The surface of shikimate kinase covered by this binder is a patchwork of helices and loops, with hydrophobic side chains lying among charged ones. The binder is a nanobody, numbered sequentially along its chain rather than by an antibody scheme.

Target sequence: MQSDQVRNIILVGFMASGKSSVARAISRRCHWPRIDADEEIVTRARKPISEIFKDSGEDAFRTLEREVVSDICSETGRIISPGGGSFMDEENRRVMLECGTVFYLSAQPETIHWRITRGNPNAPVRPLLGAGNPLARIKELLAERAPVYSQAHHKVETDGLTSDQVAQAILKICGPGIRQYI

Starting nanobody: DVQLVESGGGLVHPGGSLRLSCAASGRTSSIKEMGWFRQAPGKDREFVAAINLEIDLAYYADSVQGRFTISRDNDKNSVYLQMNSLKPEDTAVYYCAASVLYEIQLREEDYSYWGRGTQVTVSS

The predicted pose of the binder on its target:
């Protein structure tokens, strides 16, 4: 891969890693459009993902997901946010790694837990801890997924950073292959 | 290809307790969240509680917070709703629902699979 050419910017990471906010910040700075794979799936199917699963099942959804990932990856100059489980799929991951520069947005399990449990003031309900142990479960899942996330081209640690700061770090790594803003 | 079966409904006096169960069967590996909704006569179906199975995190509607507790078993195929301090206003058909989405704090339209419901009646 030529170091001075970035074909697409692809953001992956665990829930509450800030992928959407970071994608917006990058788009504001480099003027590349944001592409959300789940939104493309919905548009193509003309129904929400929940109805795709209800009507046609998981295998039909995964087939459509792979087609959408392949299609959005066939173009350049995009900031791509794959759906939650998309990077865990080996074929989707191979396509993404070939079509762009994949950035893993990393955070410590304690940071993820804090972001999730403090709640979203705009959400209709507030999370409460049930009988489970979310922090322990987050630690377990991150460890389980580490071999997959380690395949990303870059890891960006997000603890203590704003979305703007993360976006600037990503654009600095991209360098002359993409226009940078201070 | 996922089936949800609720149980545990019934008649109870105000202030009483019930425990609802929802068992999932079929291709359950895609399920990321399970929850409970309820529909009283003449009203729209409303959210009650949900638990994200990936991170074991529960959410509650304001009307049930502090009285209801959602939990799950270790194999992640069943969820439970412990309902304490029941009020006549809790009378409804309770539906179990499941979502495949990787987000939290989901809305009703984000749930793919639904049970047939179980009646809960709170009266003297």
């Amino acid at each position: 891969m030529q170091s001075d050419q970035v074909r697409n910017i692809i953001l992956v990471g665990f829930m509450a890693s800030g992928k959407s906010s970071v994608a917006r910040a990058i788009s504001r700075r480099c003027h590349w459009p944001r592409i959300d794979a789940d939104e493309e799936i919905v548009t193509r199917a003309r129904k929400p993902i929940s109805e795709i699963f209800k009507d046609s099942g998981e295998d039909a959804f995964r087939t459509l997901e792979r087609e959408v990932v392949s299609d959005i990856c066939s173009e350049t100059g995009r900031i791509i946010s794959p759906g939650g489980g998309s990077f865990m799929d080996e074929e989707n991951r191979r396509v993404m790694l070939e079509c762009g520069t994949v950035f893993y947005l990393s955070a410590q399990p304690e940071t993820i837990h804090w972001r999730i449990t403090r709640g979203n003031p705009n959400a209709p309900v507030r999370p409460l801890l049930g009988a489970g142990n979310p922090l322990a479960r987050i630690k377990e899942l991150l460890a389980e997924r580490a071999p997959v996330y380690s395949q990303a081209h870059h890891k960006v640690e997000t603890d203590g950073l704003t979305s703007d700061q993360v976006a600037q770090a990503i654009l600095k790594i991209c360098g002359p292959g993409i226009r940078q803003y201070i | 290809d996922v089936q949800l079966v609720e149980s545990g409904g019934g008649l109870v006096h105000p202030g009483g307790s019930l425990r609802l169960s929802c068992a999932a069967s079929g291709r359950t590996s895609s399920i990321k969240e399970m929850g409970w909704f309820r529909q009283a006569p003449g009203k729209d179906r409303e959210f009650v509680a949900a638990i994200n199975l990936e991170i074991d995190l529960a959410y509650y509607a304001d009307s049930v917070q502090g009285r209801f507790t959602i939990s799950r078993d270790n194999d992640k195929n069943s969820v439970y709703l412990q309902m304490n301090s029941l009020k006549p206003e809790d009378t409804a058909v309770y539906y179990c629902a499941a979502s495949v989405l990787y987000e939290i704090q989901l809305r009703e339209e984000d749930y793919s699979y639904w049970g047939r419901g179980t009646q809960v009646t709170v009266s003297s």

All structures and binding effects described here come from computation, and none has been measured. Each variant is compared with its parent, the best design up to that point. Substitutions are always in the binder.

We begin with N52R in CDR2, where the asparagine has no steady contact with the target. Introducing N52R is predicted to raise binding, so this variant becomes the parent. The arginine only grazes target M15, while binder I55 loses its contact with that methionine. These small changes do not explain the gain.

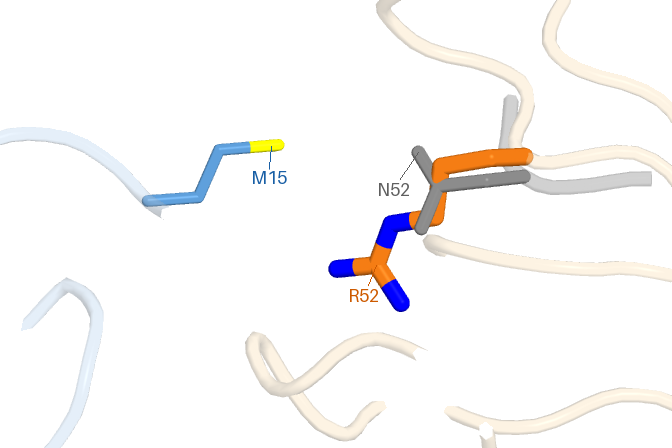
N52R beside target M15, with the old side chain in gray, the new one in orange and target residues in blue. Throughout, dashed lines are the polar contacts of just the one model drawn; the text counts only contacts that most of the models share.

L101F/Q105N alters CDR3, where L101 rests against target I49 and Q105 has no lasting contact. In the prediction, the pair hurts binding and is dropped. The phenylalanine still meets I49, the asparagine finds no partner, and binder R27 loses its salt bridge to target E58. The larger ring apparently adds little, though either substitution could be responsible.

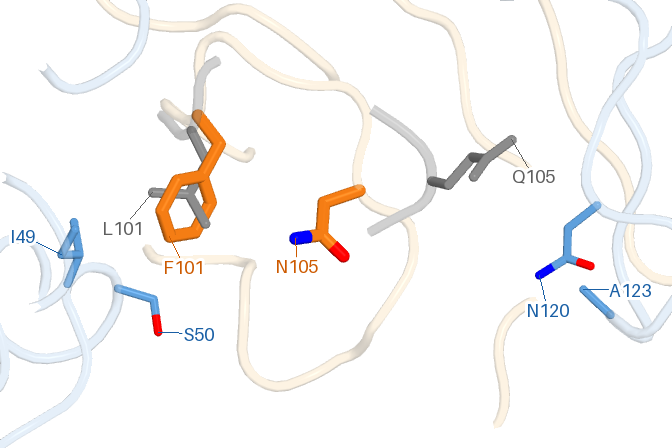
L101F/Q105N with target I49, S50, N120 and A123.

In L57Y/V100R, the CDR2 leucine lies against target I116, T117, P127 and P134, and the CDR3 valine against target F53. Predicted binding trails that of the parent. The arginine keeps F53 and adds a salt bridge to target E58, but the tyrosine gives up P127, and binder A58 and Y60 both lose hold of target L128. Loosening the grip on this loop may cost more than the new charge pair returns.

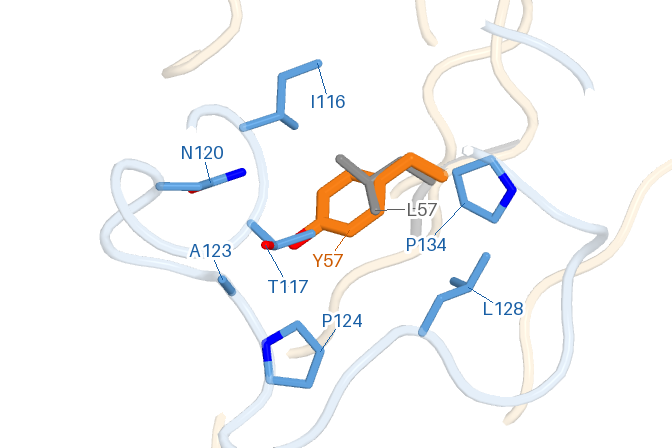
L57Y with target I116, T117, N120, A123, P124, L128 and P134.

Y111F removes the hydroxyl from a CDR3 tyrosine that just brushes target S50. Carrying it, the binder is expected to attach less firmly. The phenylalanine brushes S50 in the same way, so the contacts offer no explanation.

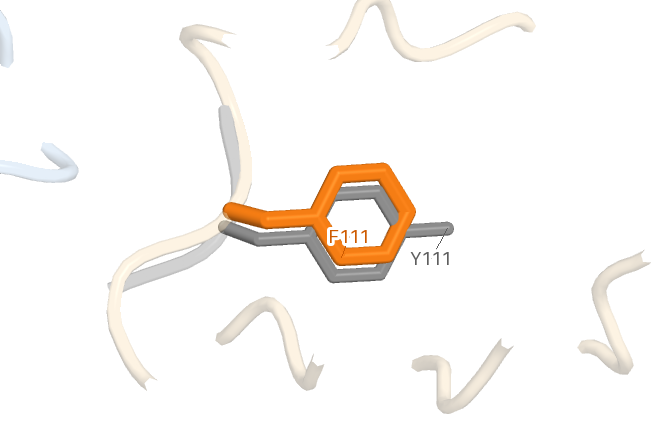
Y111F, with no target residue close enough to draw.

I55Y changes a CDR2 isoleucine nestled against target I116, R137 and I138. Introducing it is predicted to lower binding sharply. The model no longer places the binder with confidence, so no new contacts can be described. Plausibly, this largely hydrophobic site has trouble accommodating a long ring tipped with a polar hydroxyl.

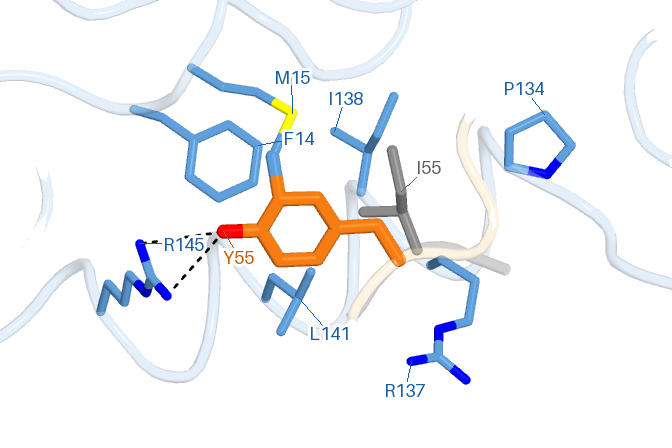
I55Y with target F14, M15, P134, R137, I138, L141 and R145.

D110L/S112L replaces two polar CDR3 residues. D110 skims target S50, whereas S112 sits against it and hydrogen bonds to its backbone. The pair hurts computed binding badly. Both leucines reach target I49, and L112 also meets S50 and F53, but the serine's hydrogen bond disappears, as does one from the backbone of binder E109 to S50. Extra hydrophobic contact seems a poor exchange for these bonds.

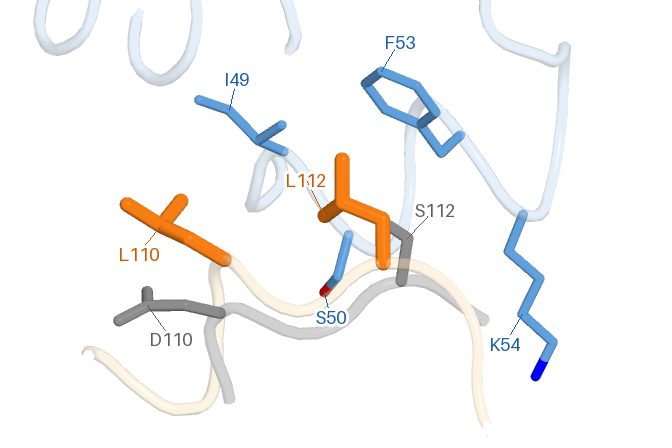
D110L/S112L with target I49, S50, F53 and K54.

Y102T shortens a CDR3 residue that lies on target G84 and G85. Predicted binding falls far behind the parent's. The threonine touches only G84, and the binder shifts on the target. A short, branched side chain may be unable to fill this space or support the loop.

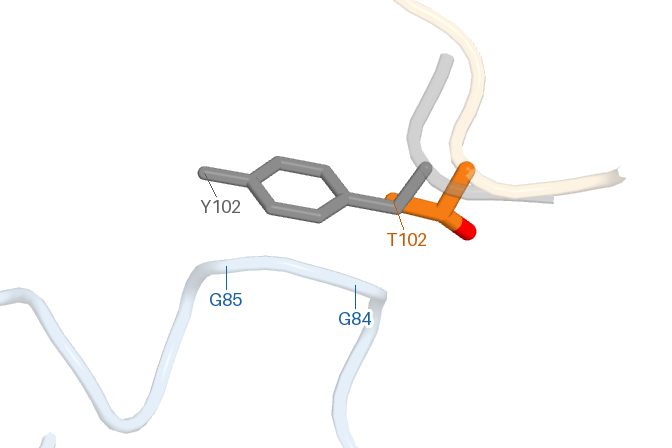
Y102T with target G84 and G85.

A58V/Y102E pairs another replacement of that tyrosine with a change in CDR2, where A58 makes a backbone-to-backbone hydrogen bond with target L128. With both, the binder is expected to attach more firmly, and this variant becomes the parent. The valine keeps the bond and adds packing on target L128, L129 and G130, a plausible source of the gain, though neither substitution is tested alone. The glutamate touches only G84, as the threonine did, so losing G85 is unlikely to explain the previous result by itself.

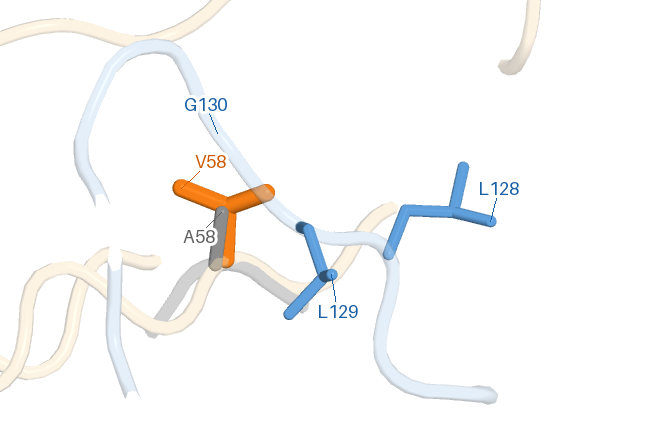
A58V with target L128, L129 and G130.

I55V/V58I trims the isoleucine next to target I116, R137 and I138, and enlarges the valine on the L128 loop. These substitutions are predicted to lower binding. V55 touches only target M15 and I138, while I58 retains G130 but loses L129 and the backbone bond to L128. Both sites give up contacts, and either could account for the decline.

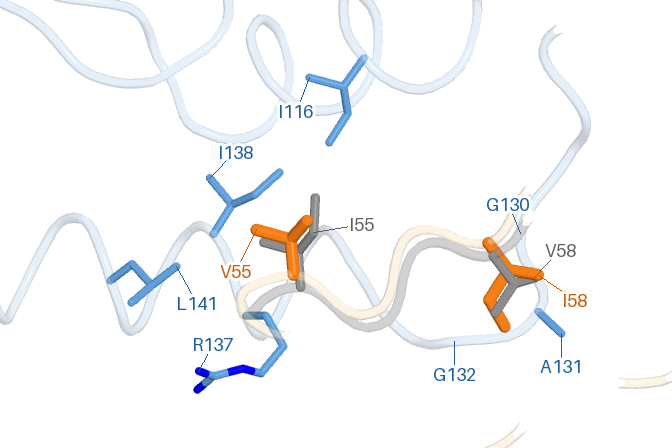
I55V/V58I with target I116, G130, A131, G132, R137, I138 and L141.

R27Y/E54F exchanges two charges for rings. In CDR1, R27 pairs with target D59. In CDR2, E54 pairs with target R145, leans on L141 and hydrogen bonds through its backbone to R137. Modelled binding suffers greatly. The tyrosine finds no steady partner, and the phenylalanine keeps L141 and the backbone bond while adding target M15. Binder E102 now pairs with R145, but the loss of both original salt bridges probably outweighs this.

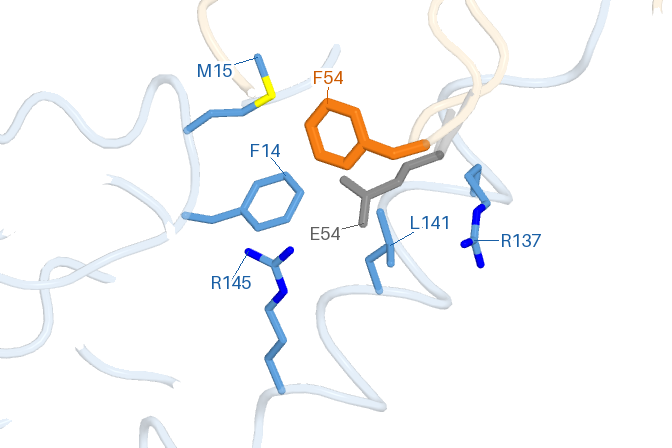
E54F with target F14, M15, R137, L141 and R145.

Next comes L57Y alone, in a parent whose leucine contacts target I116 and P127. Its predicted binding trails the parent's. The tyrosine keeps I116 and gains T117, A123 and P134, yet again loses P127, and binder V58 slips off target L129. Both variants with this ring lose contact along the same loop, suggesting that leucine fits beside it better.

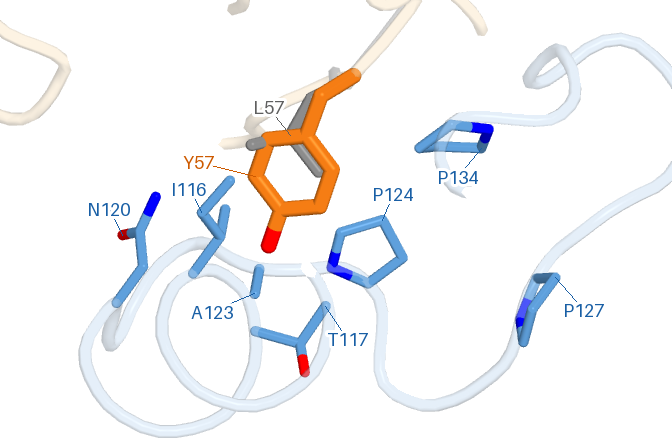
L57Y with target I116, T117, N120, A123, P124, P127 and P134.

I55F places a ring without a hydroxyl where the isoleucine meets target I116, R137 and I138. The binder is expected to attach less firmly, although the drop is smaller than with tyrosine. Phenylalanine keeps these partners and adds target F14, M15, P134 and L141, but binder E54 loses L141 and binder V58 loses L129. The ring may crowd its neighbors: touching more residues need not mean fitting better.

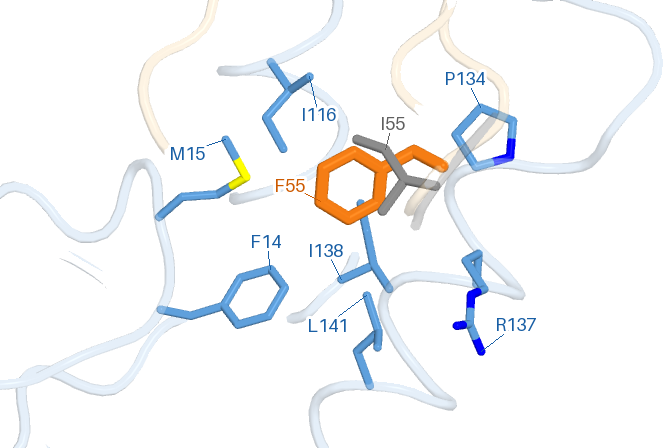
I55F with target F14, M15, I116, P134, R137, I138 and L141.

In Y59D/E109D, the CDR2 tyrosine lies across target V125 and P127, and the CDR3 glutamate hydrogen bonds through its backbone to target S50. Introducing the pair is predicted to lower binding. D109 preserves that bond, but binder D59 merely grazes target R126. The likelier cost is the missing ring, since a small charged group is ill suited to covering valine and proline.

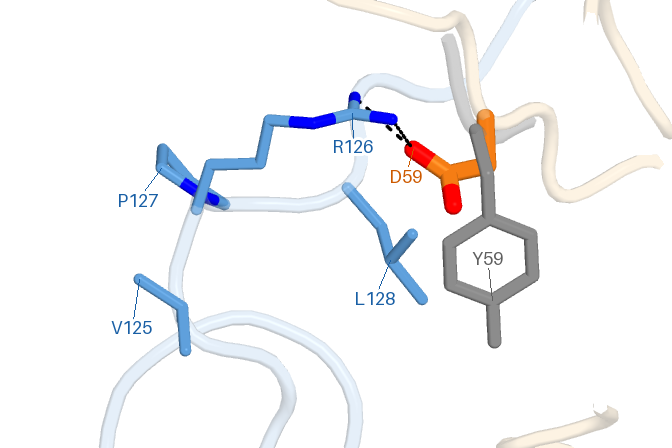
Y59D with target V125, R126, P127 and L128.

E33N neutralizes a CDR1 residue with no steady target contact. In the prediction it helps binding, and the variant becomes the parent. The asparagine has no steady partner either. Elsewhere, binder S30, I55 and L106 gain target F53, M15 and V125 respectively, while binder V58 loses L129 and binder I104 loses I116. The effect is presumably indirect, perhaps through charge or loop shape.

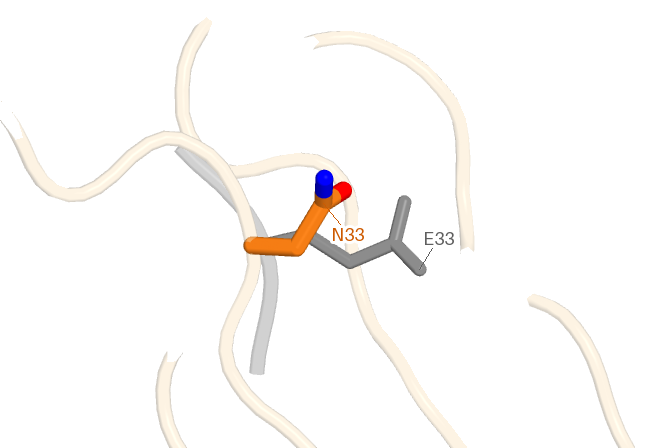
E33N, with no target residue near enough to draw.

V58F/L106Y replaces the CDR2 valine, which in this parent rests only on target G130, and a CDR3 leucine touching target V125. Predicted binding surpasses the parent's, and both substitutions are kept. F58 packs on target A131 and restores the backbone bond to L128. Y106 covers target P124 and V125 and hydrogen bonds to the V125 backbone. The two seem to secure the same loop at different points, though their contributions cannot be separated.

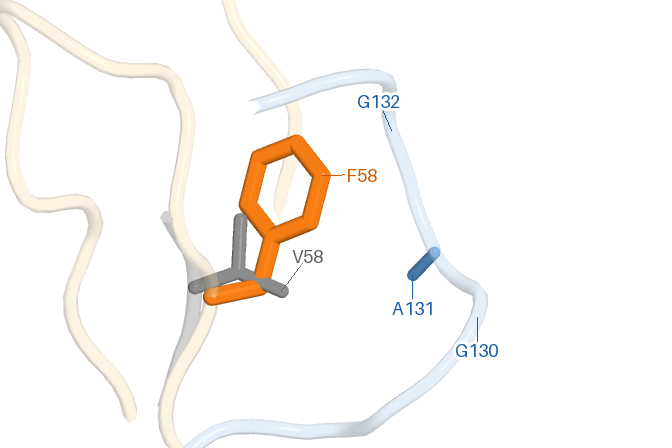
V58F with target G130, A131 and G132.

This variant is the best overall. It carries E33N/N52R/A58F/Y102E/L106Y relative to the start, has a confidently modelled interface, and is predicted to bind far better than the starting nanobody.

Final sequence: DVQLVESGGGLVHPGGSLRLSCAASGRTSSIKNMGWFRQAPGKDREFVAAIRLEIDLFYYADSVQGRFTISRDNDKNSVYLQMNSLKPEDTAVYYCAASVLEEIQYREEDYSYWGRGTQVTVSS

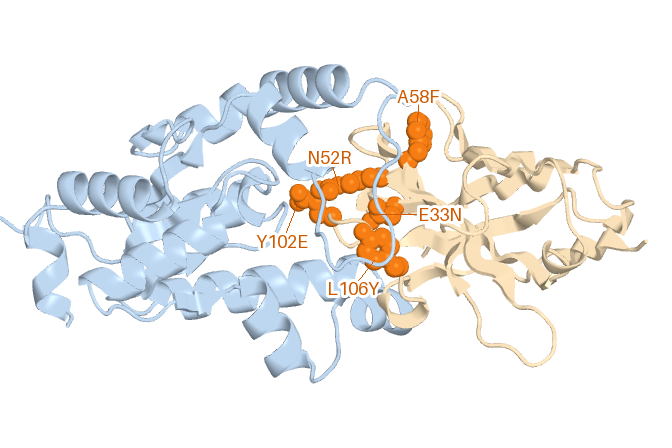
The whole final complex, with the target in pale blue, the binder in pale orange and side chains that differ from the start as orange spheres.

For this target, the predictions favor a close hold on the loop from P124 to A131. In the best design, the binder supplies aromatic side chains at 58, 59 and 106, along with hydrogen bonds to the target backbone at V125 and L128. Beside target I116, medium aliphatic side chains are preferred: isoleucine at binder position 55 and leucine at 57. Binder V100 and L101 cover target F53 and I49.

The predictions also favor keeping the polar anchors, although the evidence comes from paired substitutions: binder R27 against target E58 and D59, binder E54 against target R145, and binder S112 and the E109 backbone bonded to target S50. Away from close contact, they prefer N33, R52 and Y111 in the binder, for reasons that remain unclear. They argue against rings at binder positions 55 and 57, threonine at 102, and trading salt bridges or hydrogen bonds for hydrophobic bulk.